User: What is the starting design, and how does it sit on the copper chaperone PCu(A)C from Variovorax?

Target: MVHAHEYSAGALKIVHPFAAVSPPGATSGAAFIVRIENARPEQDRLIRATSPIASQVLLHQHETTSNGVMKMREVGFISVEGGANTNLGRDSGYHLMLHKLQKPLVAGDKFPATLYFERAGPVEVHFAVTPSASGSADKVQHHKH

Starting binder: QVLSFEEMKTKMQMFMAAMDGGVEFVFDENGLRMTIDPDMSPDAQEFARMFLREMKRALKERLREEQ

The predicted pose of the binder on its target:
Amino acid sequence: MVHAHEYSAGALKIVHPFAAVSPPGATSGAAFIVRIENARPEQDRLIRATSPIASQVLLHQHETTSNGVMKMREVGFISVEGGANTNLGRDSGYHLMLHKLQKPLVAGDKFPATLYFERAGPVEVHFAVTPSASGSADKVQHHKH
Amino acid sequence: QVLSFEEMKTKMQMFMAAMDGGVEFVFDENGLRMTIDPDMSPDAQEFARMFLREMKRALKERLREEQ
Repeated sequence: MVHAHEYSAGALKIVHPFAAVSPPGATSGAAFIVRIENARPEQDRLIRATSPIASQVLLHQHETTSNGVMKMREVGFISVEGGANTNLGRDSGYHLMLHKLQKPLVAGDKFPATLYFERAGPVEVHFAVTPSASGSADKVQHHKH
Repeated sequence: QVLSFEEMKTKMQMFMAAMDGGVEFVFDENGLRMTIDPDMSPDAQEFARMFLREMKRALKERLREEQ
């Protein structure tokens, strides 16, 4: 039985890592995490990630300029505040970017990755590839599926 | 269902991520606009244009609801 929905690393619980289906011709992928729970009062930081399916994994943040331009930029870490939940994805503006994929991401696939936290250390997780725009794959909306 | 402005923003952000920055959105007083990397394949460009059409339709419906 696969424990694909939750992963533990020290005081952290990583819940539902998922990734978007690749658009036509894409060589990069976007990956998200429903939430990271930090049970300790001390902050942690996601500082790096790797996966065998990509040459590089970057930490990104979305932003909107004062002129209404929506942008993405690389960041050096993602803070995981103590006693709180942090998400990477739809609401937080943070995500992981996988560069130079070995093959396109297809719905139903899973792929391994290692997340490196400053305090908790490395944790292996599996990302589940889901349709990026599908409400049926988005379990954090207003309804359960 | 009529999407909120925040929901539309989130959908656009995830789409930009999935397209690896091959599209950029601008949402200001002149409306919603998108730029496309011309080096994307024709299929990827059409995919992006269909998404923009969907978002513009959502925006129009949202503004109608607020009248």

Reply: This 67-residue minibinder lays its first helix across the target's F32, H62, M70 and H95. Binder F25 and F27, on a strand, make backbone hydrogen bonds with target M70 and G68, while the second helix meets the target's P23–P24 loop. All structures and outcomes here are computed, with no experiment behind them.

User: What does A17→M + D43→V do to the binder?

Reply: It scores below the start. A17, in the first helix, rests on target H95, and D43, in the second, on target P24. The variant has no reliable placement, and the effects of the two mutations cannot be separated.

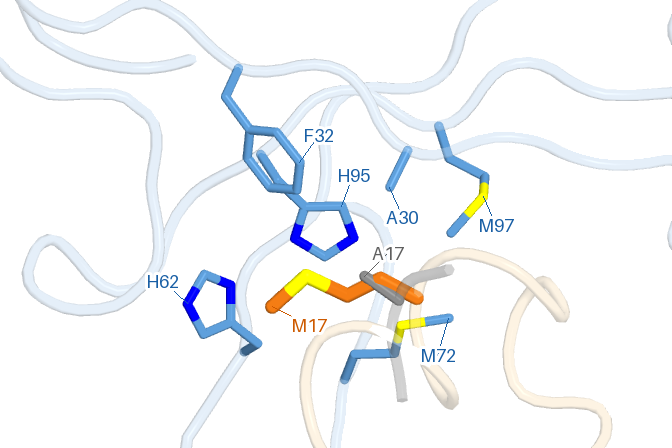
A17→M near target F32, H95 and M97, with the old side chain gray, the new one orange and target residues blue. In every panel, a dashed line is a polar contact in that particular model; the text follows the consensus of the predictions, so the two can differ.

User: And A44→L, in the second helix?

Reply: That is predicted to be neutral. Alanine grazes target P24, whereas leucine lies against both P23 and P24. The added nonpolar contact brings no clear gain, so the parent sequence stays.

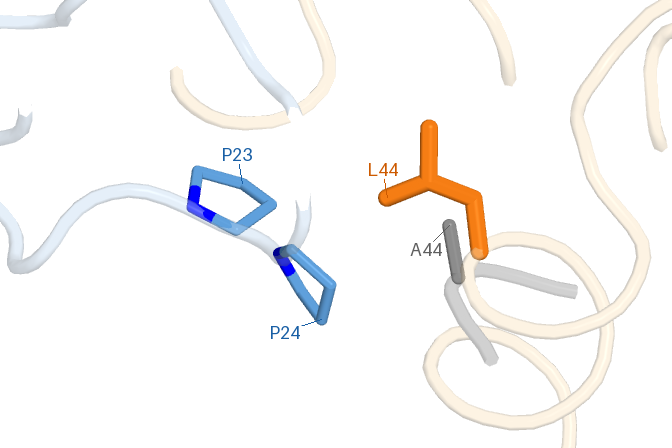
A44→L beside target P23 and P24.

User: What about K11→Y?

Reply: It is predicted to bind worse. K11, in the first helix, has no lasting target contact, yet with tyrosine the complex becomes uncertain. The contacts don't explain why.

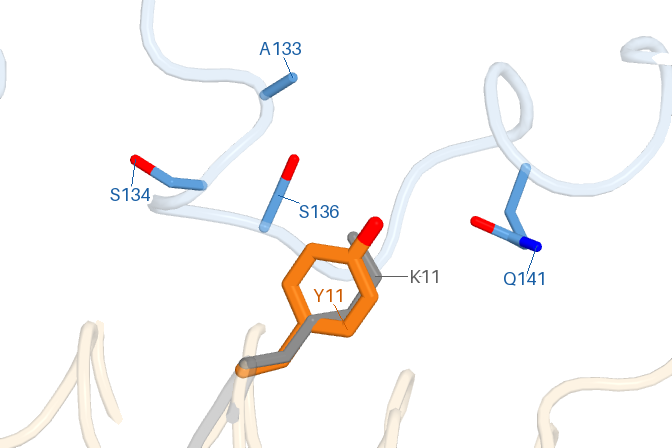
K11→Y near target S134, S136 and Q141.

User: How does D20→T + F25→L fare?

Reply: It scores far below the parent sequence. D20, in a binder loop, hydrogen-bonds to target S28, and F25 lies on target M70. No dependable binding mode remains; losing the carboxylate, the aromatic ring or both could be responsible.

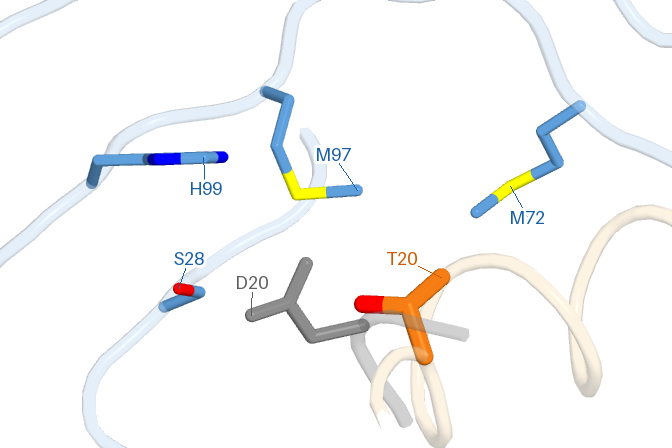
D20→T near target S28, M97 and H99, with the variant laid onto the earlier design's pose.

User: What happens with K9→Q?

Reply: It is predicted to be strongly deleterious, leaving the binder without a clear placement. K9 only brushes target T64 and M70 from the first helix. Its charge might matter, but such light contacts do not account for the drop.

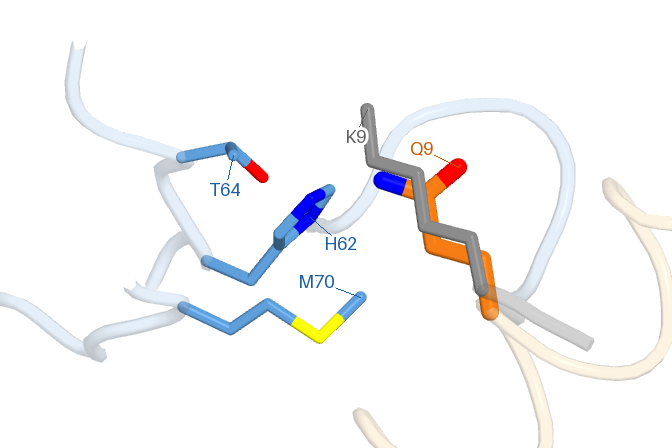
K9→Q near target H62, T64 and M70.

User: And A17→W + A18→W?

Reply: The pair is predicted to be harmful. These alanines sit against target H95 and P23, respectively. With tryptophans the docking is uncertain, plausibly because the large rings crowd a closely fitting helix face.

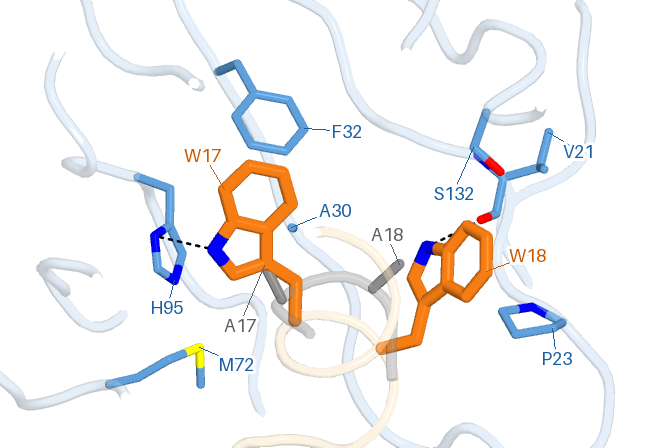
A17→W + A18→W near target P23, F32 and H95.

User: What about A18→W alone?

Reply: It is predicted to bind far worse than the parent sequence, again without a reliable pose. Tryptophan at 18 is thus enough to disrupt the modelled interface, perhaps because the space beside target P23 cannot take a rigid double ring.

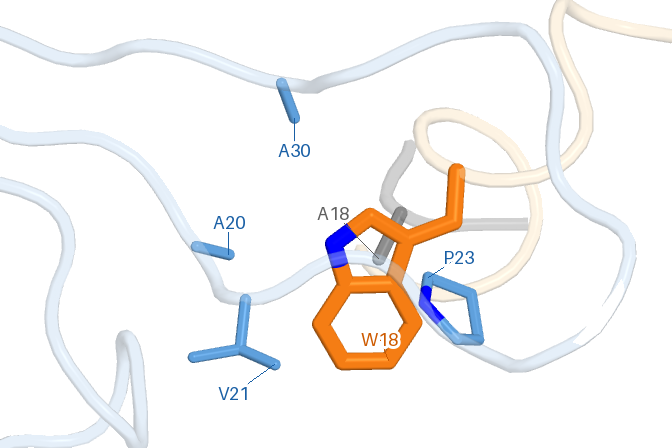
A18→W near target A20, V21 and P23.

User: How does E6→R + A18→Q do?

Reply: It scores above the start and becomes the parent sequence. E6, in the first helix, has no stable target contact, but R6 forms a salt bridge with target D91. Q18 keeps the P23 contact, adds target A20 and hydrogen-bonds to the backbone of target V21. Binder K11 and M14 also reach target S134, and binder A17 meets target F32. Opposite charges and an amide paired with backbone both make chemical sense, though neither mutation can take sole credit.

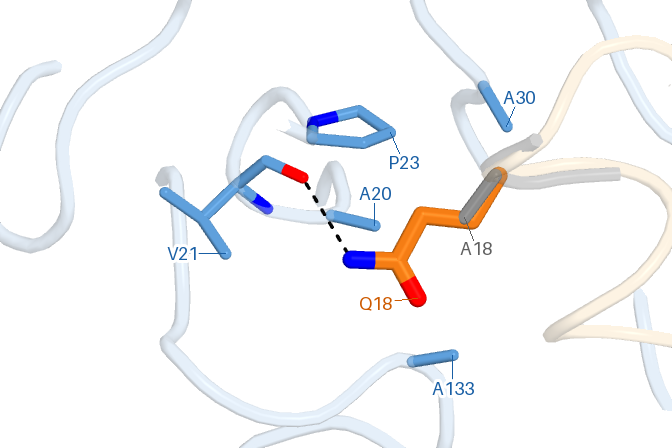
A18→Q beside target A20, V21 and P23.

User: From there, what does K9→N + Q18→M do?

Reply: It is predicted to bind worse. N9 only skims target M70. M18 still touches target A20 and P23 but cannot replace the amide's hydrogen bond to V21. Binder K11 also loses its bond to target S134, and binder A17 its contact with target F32. This suggests the amide matters, although removing K9 may contribute.

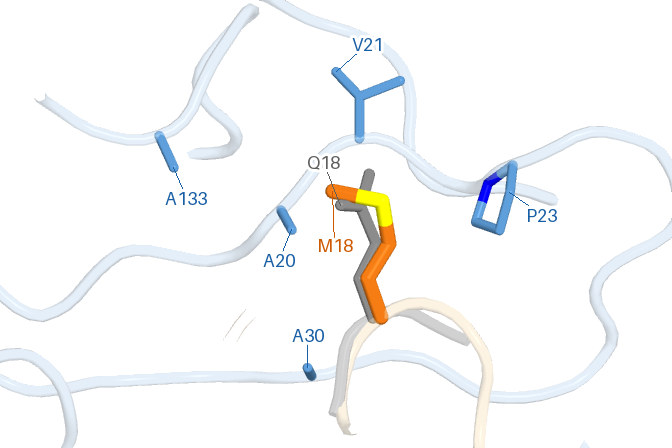
Q18→M beside target A20, V21 and P23.

User: And Q18→I + M19→Y?

Reply: The variant scores far below the parent sequence and has no trustworthy pose. Both original residues touch target P23. Branched isoleucine cannot supply Q18's side-chain hydrogen bond, and tyrosine adds bulk next door, so either could be at fault.

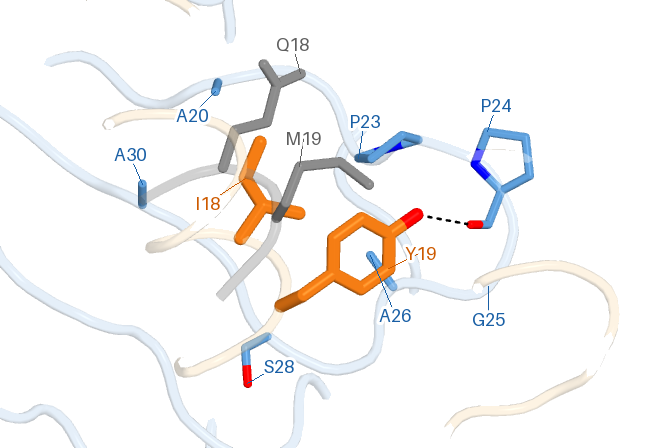
Q18→I + M19→Y near target A20, P23 and A26.

User: What does A17→M do by itself?

Reply: It is predicted to be very harmful. In this parent sequence, A17 nestles against target F32 and H95, and with methionine the placement is uncertain. Every variant enlarging position 17 scores lower, which suggests there is room for little more than a methyl group.

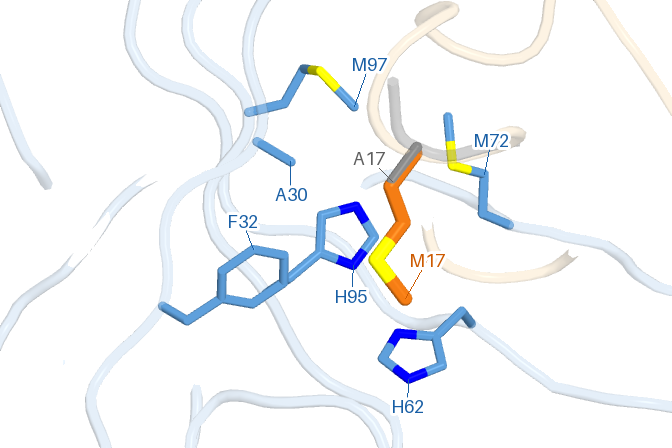
A17→M near target F32, H95 and M97.

User: What about D20→F + A44→W?

Reply: This is predicted to bind much worse, with no convincing complex. D20 hydrogen-bonds to target S28 and touches M97, while A44 grazes target P24. Phenylalanine removes a polar partner and tryptophan may crowd the loop, but their shares are unresolved.

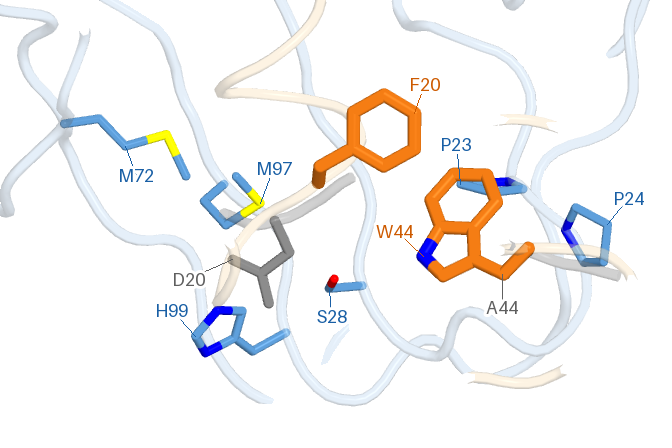
D20→F + A44→W near target P24, S28 and M97, with the variant laid onto the earlier design's pose.

User: How about E24→D + A44→S?

Reply: Together they are predicted to be deleterious. Binder strand position 24 only brushes target M70 with either acid. S44 gains a hydrogen bond to the backbone of target P24, but binder Q18 loses contact with target P23. An added hydrogen bond need not improve the whole interface.

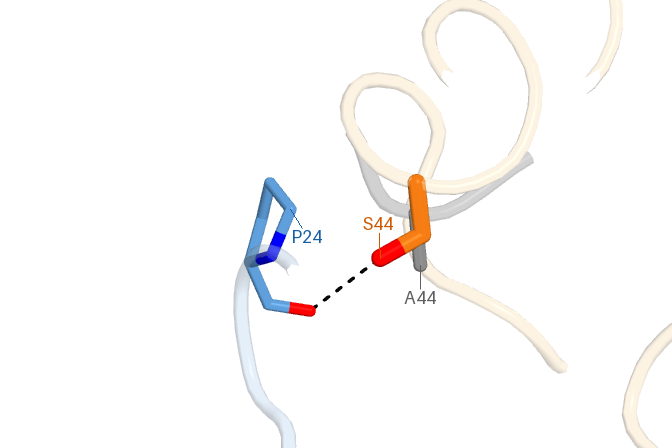
A44→S beside target P24.

User: And T10→A + K11→Y?

Reply: This variant is predicted to be beneficial and is carried forward. A10 keeps threonine's contact with target R90 and adds D91. Y11 trades lysine's bond to target S134 for packing on A137 and a hydrogen bond to its backbone. The binder shifts: its M14 meets target A20, its F15 meets target P23, and its Q13 loses a backbone hydrogen bond with target H62. Since K11→Y alone scores below the start, tyrosine probably depends on context, whether the smaller A10, the inherited R6 and Q18, or both.

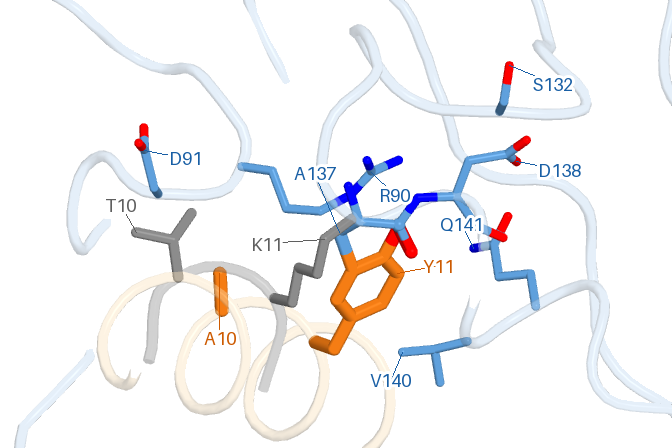
T10→A + K11→Y near target R90, D91 and A137.

User: What does Q13→F do?

Reply: It is predicted to bind better, giving a new parent sequence. In the first helix, Q13 rests on target H62, while phenylalanine spans H62, M70 and K71. Binder V26 also gains contact with target G68. The ring likely suits the surface offered by histidine, methionine and lysine's hydrocarbon stem.

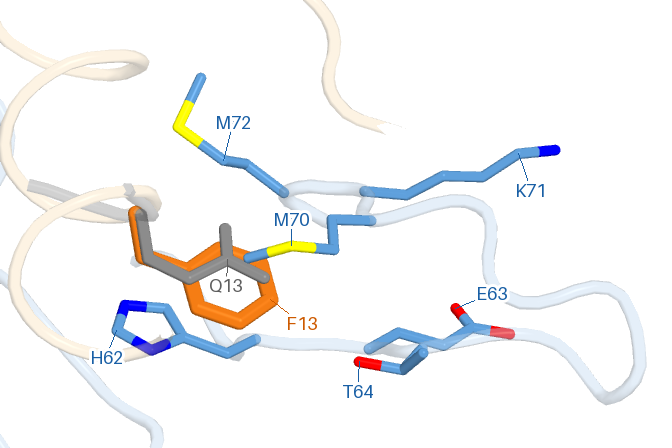
Q13→F beside target H62, M70 and K71.

User: And F27→L + F47→Y?

Reply: The pair is predicted to be harmless, with no clear gain, so it is not kept. L27 preserves the bond to target G68, which uses only backbone atoms. Y47 covers target P23 and P24 as phenylalanine does, consistent with either ring suiting prolines.

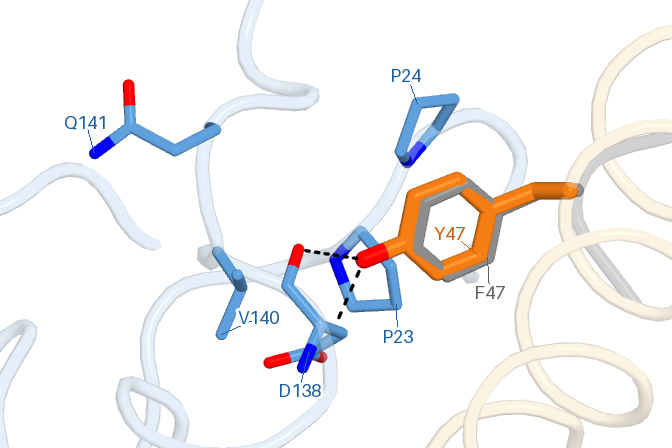
F47→Y beside target P23 and P24.

User: What about M16→Y?

Reply: It scores far below the parent sequence, and no reliable pose emerges. M16, in the first helix, lies along target M70, K71 and M72. A flexible chain can probably follow that surface where a rigid ring cannot.

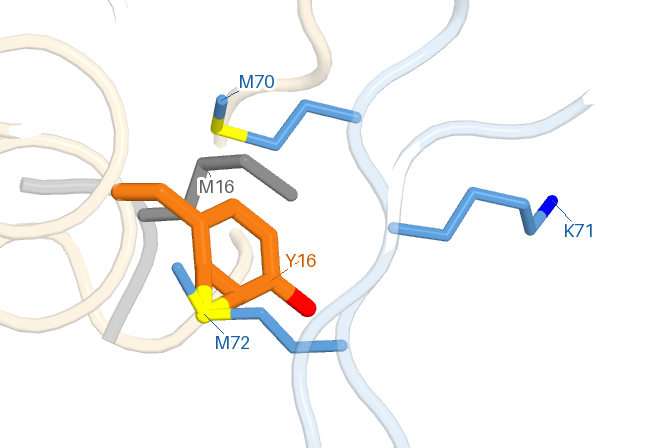
M16→Y near target M70, K71 and M72.

User: Which design comes out best?

Reply: The one carrying E6→R + T10→A + K11→Y + Q13→F + A18→Q. It scores far above the start, with a confidently predicted interface.

Its sequence: QVLSFREMKAYMFMFMAQMDGGVEFVFDENGLRMTIDPDMSPDAQEFARMFLREMKRALKERLREEQ

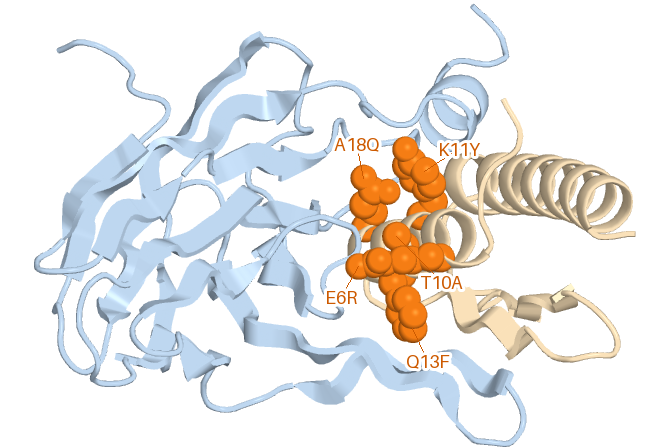
The whole final complex, with the target pale blue, the binder pale orange and side chains that differ from the start as orange spheres.

User: So what does this target want from a binder?

Reply: The predictions favor a first helix with aromatic F13 on target H62, M70 and K71, flexible M16 along target M70–M72, and small A17 against target H95. They also favor two pairs adopted together: positive R6 at target D91 with Q18's amide at the target V21 backbone, and small A10 with aromatic Y11 around target R90 and A137.

Around that helix, the best model pairs the backbones of binder F25 and F27 with target M70 and G68, sets binder F47 on target P23 and P24, and has binder D20 hydrogen-bonding to target H99. Leucine at binder 27 or 44 and tyrosine at 47 appear tolerated.

The predictions argue against enlarging binder position 17, putting tyrosine at 16 or tryptophan at 18, and replacing K9. Keeping polar Q18 and D20 also looks prudent, though that evidence comes from paired mutations.